Side-chain replacements in a minibinder against a NUDIX hydrolase

The target was a NUDIX family hydrolase from Bacillota, or possibly one domain of it.

Target sequence: MAHTETTLNSQTIFSGRIIEVKKDDIQLENGKKSIREVVVHHGGVCVAAIDQEDRLLLVRQFRYPYGKELLELPAGKIELGEDPRECGIRELQEECGCTADRFEKLAQLYPTPAYCTEVIHIYRASGLHESVQKLDDGEFLDVLRIPFAQAVQMVMDGEISDAKTQIGILKLHLLRQAEGK

Starting binder sequence: GDDDDDLSVDLYVEGYRLPFRPNIKAIMFRIKGKSYYVEKEDGNTVAFKNIQGNVLETMPLADLQAFIDEFKAR

Modelled complex:
């Protein structure tokens, strides 16, 4: 039998620009009442893009919650009503100034399922062409290119801490091995 | 051409050929199991940085390959 929890009451206690926080009264399957604190986030995408020299595109940007710069796959938030694949194509162009001949789903990630609704869609991209970078106001990042095999080594040696980036790199690595690359 | 002052260079690091074209601001690579990157600045200069973003050396782009070779020998 499947385990469930039933919402009895839902109260929004904070509504911000990026997140909403809810405090829900719930009933457990044994009939007891409890509370769930839920962060509502509409989700995002990231892109493992490989250029013609077999280099992975990474971005380096400041992450306020950690107070430092992180290395990440190019990534962005899904806009209301936007298809995740189209979001990934748009974010690759906006952040890295690239379009891609091939753009394929790689993974779906629940980064924080205990209390956050965020879903991250991970894509792989290849056949890159130069286009125009268009960063948002207040967005600052640097784009770096690293040989893909060395990006895998960075993950294995603990030089990349971002979860979606580690998963994207490692899953792409395993898929490329199965493809004879 | 008159544009040759913004020349790209081909870097060779740890067996990889790394084209550093004019439109690319930064490339990253590993030397002896540690990651570094180079970032273009003004006047055909580059900053060689560790993974934390600390500048270890600044040099003309034309001198970058010789620096990397010497750095690896340390």
């Amino acid at each position: 039998m499947a385990h469930t929890e039933t919402t009895l009451n839902s109260q929004t206690i904070f509504s911000g620009r990026i997140i909403e926080v809810k405090k829900d009264d719930i009933q457990l399957e044994n009939g007891k009442k409890s509370i769930r604190e839920v962060v509502v986030h509409h989700g995002g995408v990231c892109v493992a893009a490989i250029d013609q020299e077999d280099r992975l595109l990474l971005v380096r940007q400041f992450r306020y919650p950690y107070g430092k710069e992180l290395l990440e796959l190019p990534a962005g938030k899904i806009e209301l009503g936007e298809d995740p694949r189209e979001c990934g194509i748009r974010e690759l162009q906006e952040e890295c100034g690239c379009t891609a001949d091939r753009f394929e789903k790689l993974a779906q990630l629940y980064p924080t399922p205990a209390y956050c609704t965020e879903v991250i869609h991970i894509y792989r991209a290849s056949g890159l062409h130069e286009s125009v970078q268009k960063l948002d106001d207040g967005e600052f990042l640097d784009v770096l290119r690293i040989p893909f095999a060395q990006a895998v080594q960075m993950v294995m040696d603990g030089e990349i801490s971002d979860a979606k980036t580690q998963i994207g790199i490692l899953k792409l690595h395993l898929l490329r091995q199965a493809e004879g690359k | 051409g008159d544009d040759d002052d913004d020349l790209s260079v081909d870097l060779y690091v740890e067996g990889y050929r790394l084209p550093f074209r004019p439109n690319i601001k930064a490339i990253m690579f590993r030397i002896k199991g540690k990651s570094y990157y180079v970032e273009k600045e003004d006047g055909n200069t580059v900053a060689f940085k560790n993974i934390q973003g600390n500048v270890l050396e600044t040099m003309p782009l034309a001198d970058l390959q010789a620096f990397i070779d010497e750095f690896k020998a340390r």

All structures and effects on binding described here were predicted by computation, and none was measured in an experiment.

(1) The mutant A26G/E39L came out far behind the starting design in the prediction, so the start remained the parent sequence. Binder Ala26 had rested against target Leu144 and made a backbone hydrogen bond with Arg145, while binder Glu39 lay near the like charge of target Asp142. Leucine should have eased that repulsion, but the mutant could not be placed reliably on the target, leaving the loss unexplained.

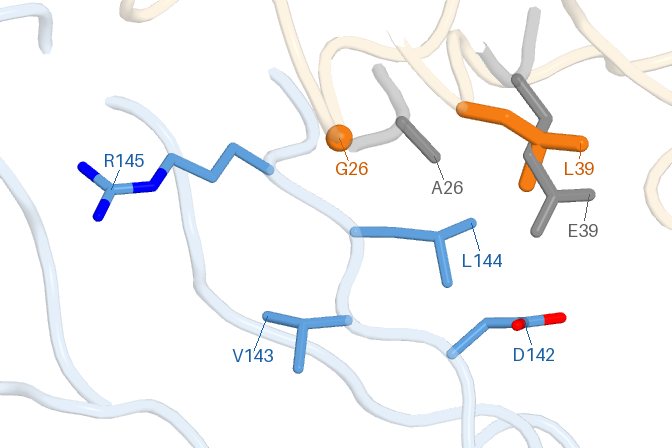
A26G/E39L beside target Asp142 to Arg145, with old side chains gray, new ones orange and target residues blue. Each close-up shows one of several predicted models, with close polar atoms joined by dashes; the description keeps to bonds found in a majority of the models.

(2) R30N/Y37M fell far behind the parent sequence in the prediction and was discarded. Binder Arg30 had formed salt bridges with target Asp157 and Glu159, and binder Tyr37 had hydrogen-bonded to target Arg60. Asparagine lacks the charge and methionine the hydroxyl. Either loss could have mattered, but no dependable model of the complex emerged.

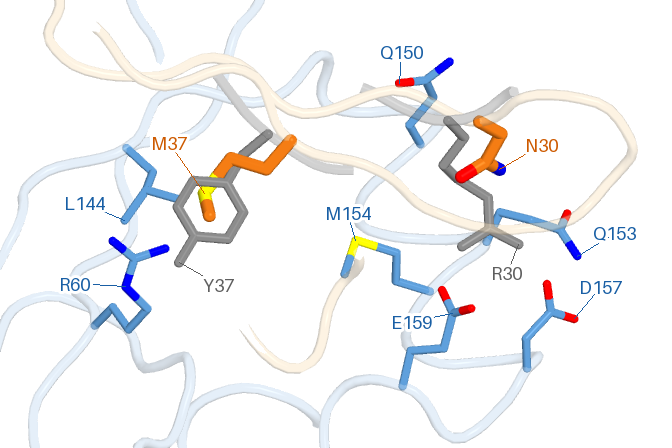
R30N/Y37M with target Arg60, Leu144, Met154, Asp157 and Glu159.

(3) The prediction put Y16Q/K34A far behind. On the binder's second strand, Tyr16 had lain against target Pro147 and Gln150. Glutamine still touched the proline but met Gln150 through a hydrogen bond instead, and binder Arg30 lost contact with target Met154. Binder residue 34 only grazed target Glu159 in either form. The missing aromatic ring was a plausible cause, although the two replacements were not separated.

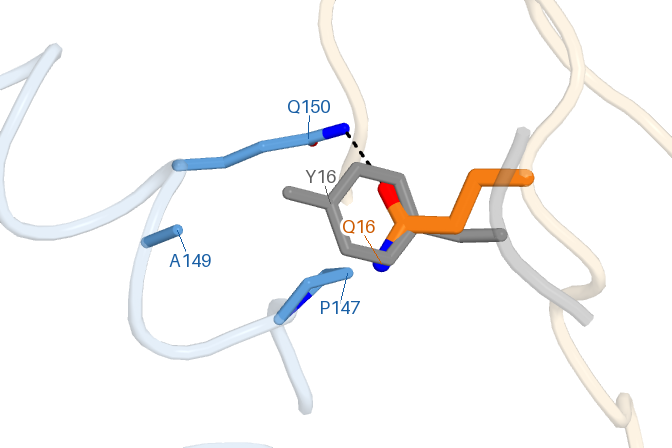
Y16Q with target Pro147, Ala149 and Gln150.

(4) With A26R/R30Y, the binder came out far behind in the prediction. Both replacements lay in its third strand, which had paired with the target backbone at Arg145. The mutant's placement was uncertain, so the causes could only be inferred: arginine may have been too bulky beside target Leu144, and tyrosine could not supply the salt bridges to target Asp157 and Glu159.

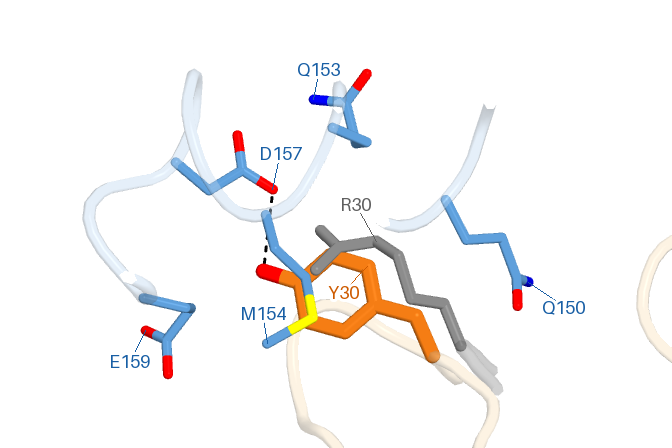
R30Y with target Gln150, Gln153, Met154, Asp157 and Glu159.

(5) Y16F/I24T finished far behind the parent sequence in the prediction. Binder Phe16 kept the tyrosine's contacts with target Pro147 and Gln150. In a binder loop, however, Ile24 had leaned on target Arg145, and the smaller, more polar threonine found no lasting partner. This pointed to I24T as the likelier cause, without proving it.

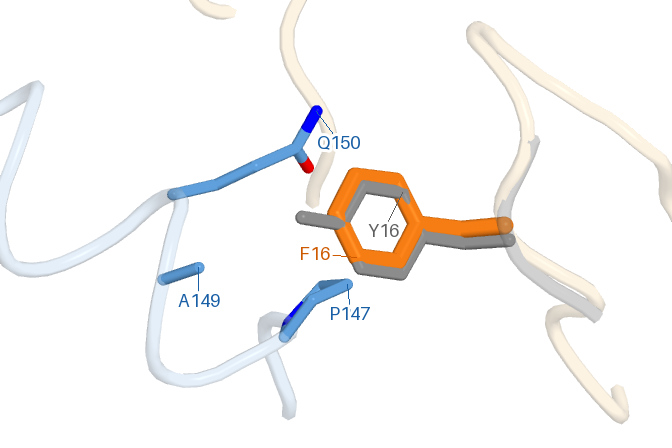
Y16F with target Pro147, Ala149 and Gln150.

(6) The mutant A26M/G53M was predicted to lie far behind. Binder Gly53, in a loop, had only brushed target Arg60, while binder Ala26 sat against target Leu144. A long side chain at position 26 might have disturbed the close approach of the two backbones, as suspected for arginine, but there was no trustworthy bound structure to confirm this.

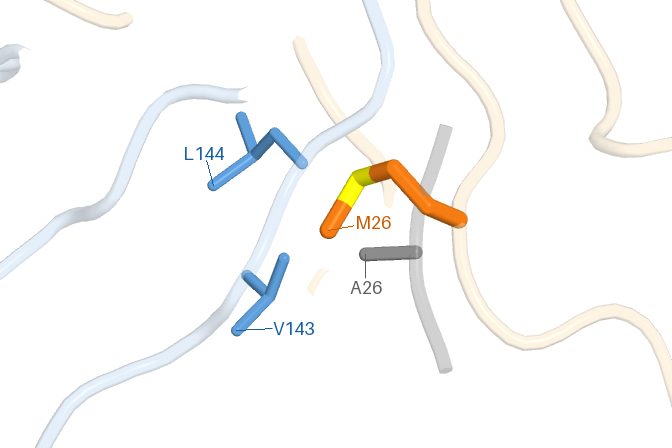
A26M with target Val143 and Leu144.

(7) I24L/Q52R came out about level in the prediction, and the parent sequence was retained. Binder Leu24 preserved the contact with target Arg145 that threonine had lost, suggesting that a sizable aliphatic group suited this position. Binder residue 52 still bonded to target Arg60 through its backbone, which requires no particular side chain. Binder Ala26 lost its contacts with target Leu144 and Arg145, at no evident net cost.

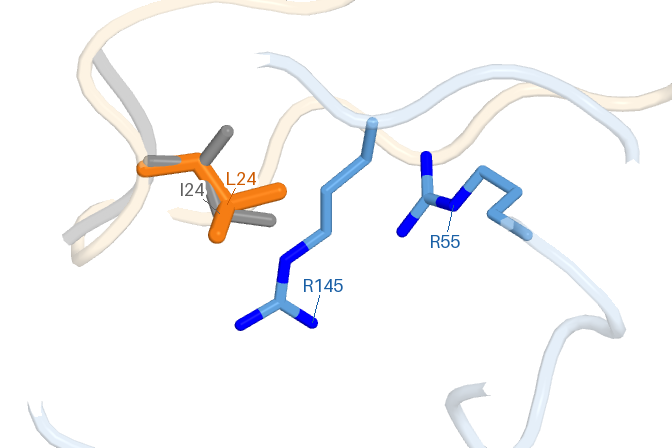
I24L with target Arg55 and Arg145.

(8) For L18F/N54E, the prediction placed the mutant far behind. Binder Leu18 had joined Tyr16 against target Pro147, whereas binder Asn54 had no regular contact with the target. The larger, stiffer phenylalanine may have fitted poorly, but the complex was modelled too uncertainly to distinguish that from an effect of the added charge.

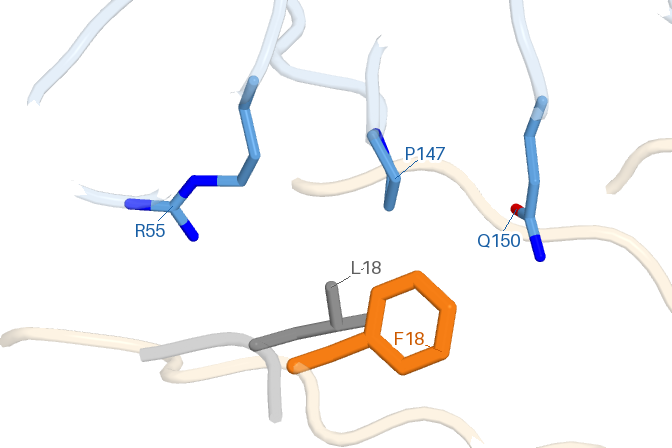
L18F with target Arg55, Pro147 and Gln150.

(9) Y16F/Y37W roughly tied with the parent sequence in the prediction and was not adopted. Binder Phe16 held target Pro147 and Gln150 and also reached Ala149, so the hydroxyl appeared dispensable, adding to the suspicion about I24T in mutant 5. Binder Trp37 gave up the hydrogen bond to target Arg60 but still covered Arg60 and Leu144 and extended to Asp142. The added surface may have offset both that bond and the lost contacts of binder Ala26 with target Leu144 and Arg145.

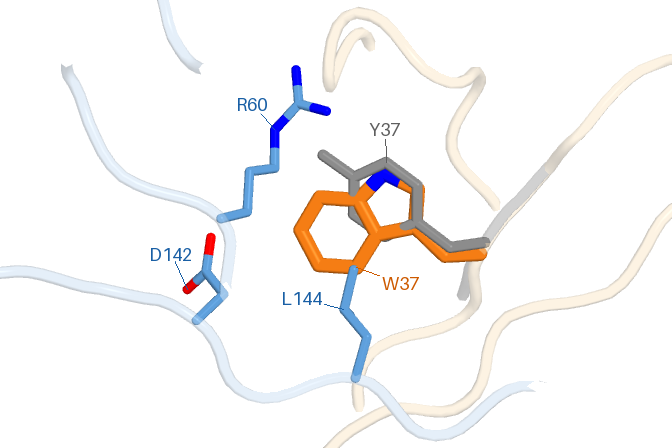
Y37W with target Arg60, Asp142 and Leu144.

(10) K25Q/A26G came out ahead in the prediction and became the parent sequence. Binder Lys25 had scarcely reached target Asp142, whereas Gln25 hydrogen-bonded to the backbone of target Val143. Binder Gly26 gave up the alanine's contact with target Leu144, but kept the backbone bond to Arg145 and added one to Val143. Binder Glu39 settled against target Asp142 and Leu144, while binder Met28 lost touch with Leu144. Longer pairing along the target strand probably explained the gain, though neither replacement could be credited alone.

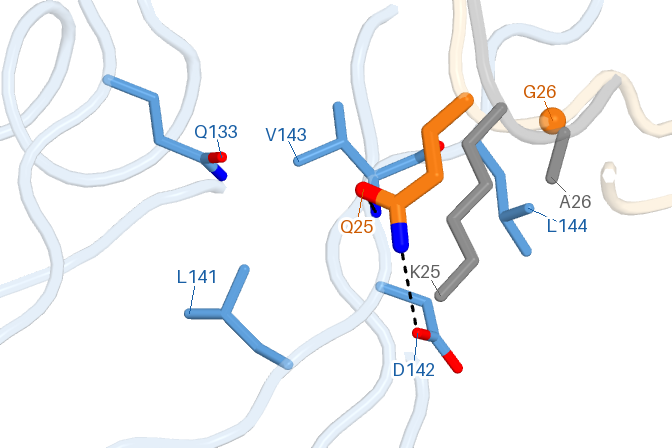
K25Q/A26G with target Gln133 and Leu141 to Leu144.

(11) M28A/T45E dropped behind the new parent sequence in the prediction and was set aside. Binder Met28 had reached into a hydrophobic patch formed by target Leu71, Ile146 and Met154. Alanine kept the backbone bond to target Arg145 but touched only Ile146 within the patch. Since binder residue 45 made no persistent target contact in either form, reduced hydrophobic burial was the simplest explanation.

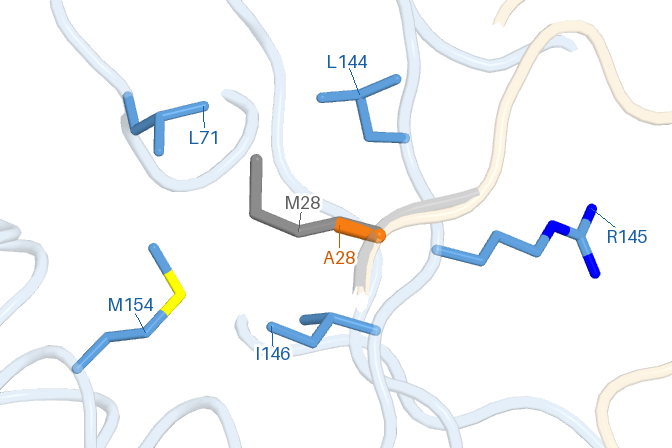
M28A with target Leu71, Leu144, Arg145, Ile146 and Met154.

(12) The prediction put E39L/K72M ahead, and both replacements joined the parent sequence. Binder Leu39 lay against target Asp142 and Leu144, as glutamate had, but without bringing two negative charges together. Binder Met28 also regained target Leu144. Residue 72, in the binder's helix, had no stable target contact before or after, so E39L seemed the likelier contributor. A26G and E39L had fared badly together in mutant 1, yet now coexisted alongside K25Q and K72M, which suggested that their effect depended on the surrounding sequence.

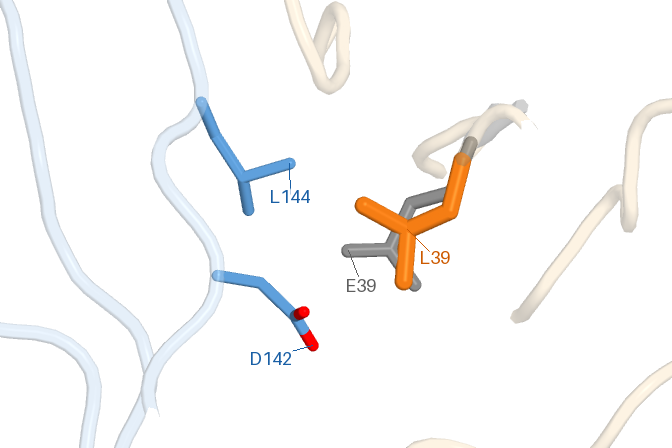
E39L with target Asp142 and Leu144.

(13) F29I/Y37D ended far behind in the prediction. Binder Asp37 formed a salt bridge with target Arg60 and still touched Leu144, but no longer offered a ring for the arginine to lie against. Binder Ile29 lost the phenylalanine's faint contact with target Gln150. Although binder Pro19 gained contact with target Arg55, binder Arg30 lost its backbone bond to target Gln150 and its contact with Gln153, and binder Ser35 parted from target Met154. The new salt bridge apparently could not repay these losses.

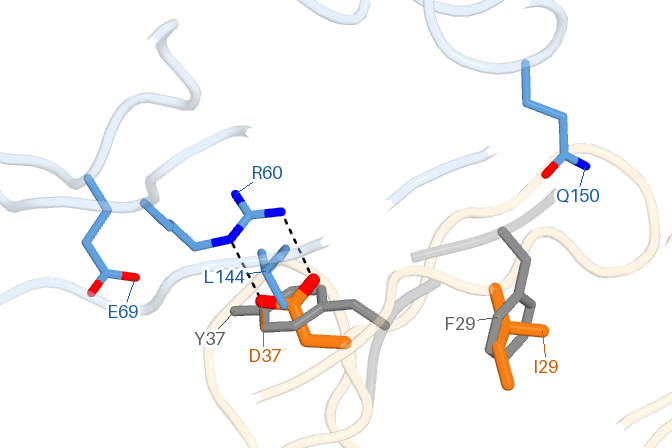
F29I/Y37D with target Arg60, Glu69, Leu144 and Gln150.

(14) P19V/I27L made little difference to the prediction, and the parent sequence stayed unchanged. Like proline, binder Val19 touched target Glu53 and bonded through its backbone to target Arg55, while binder residue 27 remained marginal to the interface. Binder Arg21 gained a salt bridge with target Glu53, and binder Gln25 traded contacts with target Gln133 and Val143 for ones with Asp142. These shifts seemed to balance.

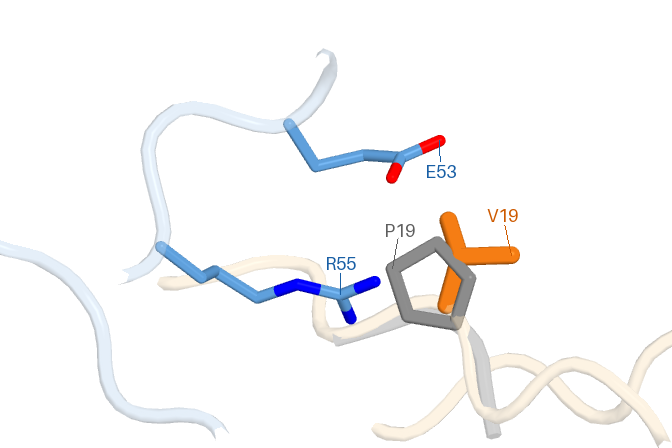
P19V with target Glu53 and Arg55.

(15) The mutant Y16N/Q25V came out far behind in the prediction. No reliable bound arrangement was found, so only the parent's contacts offered clues. Asparagine removed the ring from target Pro147, as glutamine had in mutant 3. Valine lacked the amide with which binder Gln25 could bond to target Gln133 and the Val143 backbone. Either replacement may have been responsible.

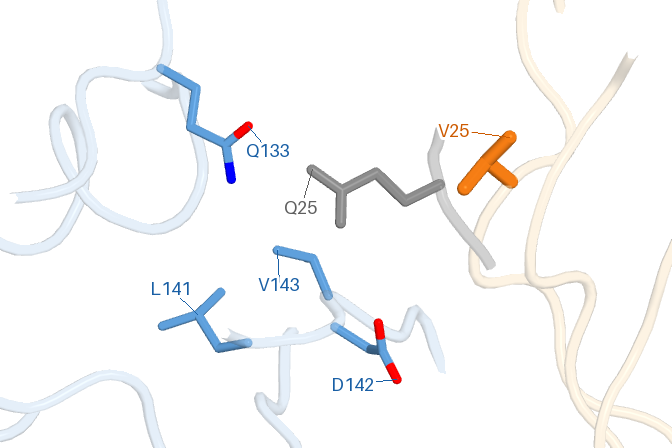
Q25V with target Gln133, Leu141, Asp142 and Val143.

(16) N23K/F29N trailed far behind the parent sequence in the prediction. Binder Asn23 had touched target Glu130, so lysine might have been expected to add attraction. Binder Phe29 had only skimmed target Gln150, but a polar replacement could have weakened the binder's own sheet. Without a credible model of the complex, the cause remained open.

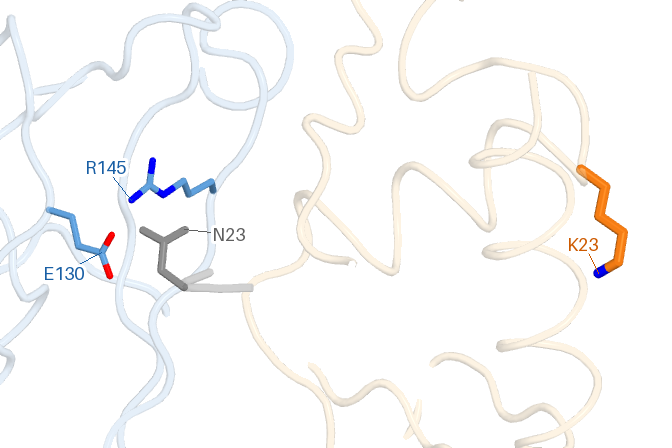
N23K, laid onto the parent's pose, with target Glu130 and Arg145.

The best design overall was mutant 12, which carried K25Q/A26G/E39L/K72M. It came out far ahead of the start in the prediction, and its interface was modelled with confidence.

Final binder sequence: GDDDDDLSVDLYVEGYRLPFRPNIQGIMFRIKGKSYYVLKEDGNTVAFKNIQGNVLETMPLADLQAFIDEFMAR

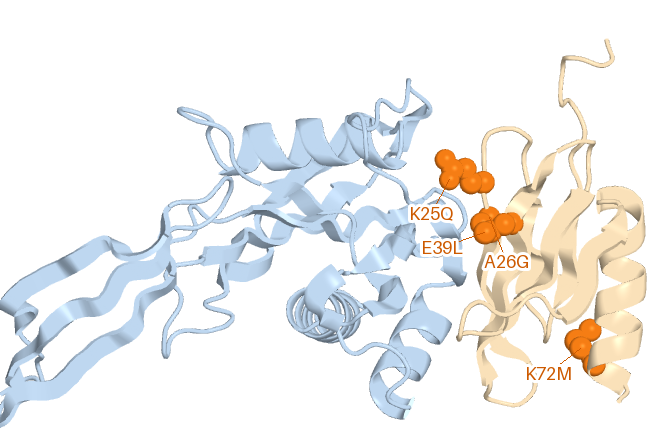
The whole final complex, with the target pale blue, the binder pale orange and side chains that differ from the start as orange spheres.

The predictions favored a binder whose third strand paired with target Val143 and Arg145, with a hydrogen-bonding Gln25 followed by a minimal Gly26. Around this pairing, they favored a long hydrophobic side chain at binder position 28 for target Leu71, Ile146 and Met154, and a positive one at 30 for target Asp157 and Glu159. The better designs kept aromatic rings at binder positions 16 and 37, against target Pro147 and Arg60 respectively. They also had aliphatic groups at binder positions 18 and 24, and an uncharged leucine at 39 beside target Asp142. Because the replacements came in pairs, each preference remained an inference. With that caution, the predictions argued against bulk at binder position 26, a short side chain at 28, loss of the charge at 30, small polar residues at 16, 24, 29 or 37, and an acid facing target Asp142.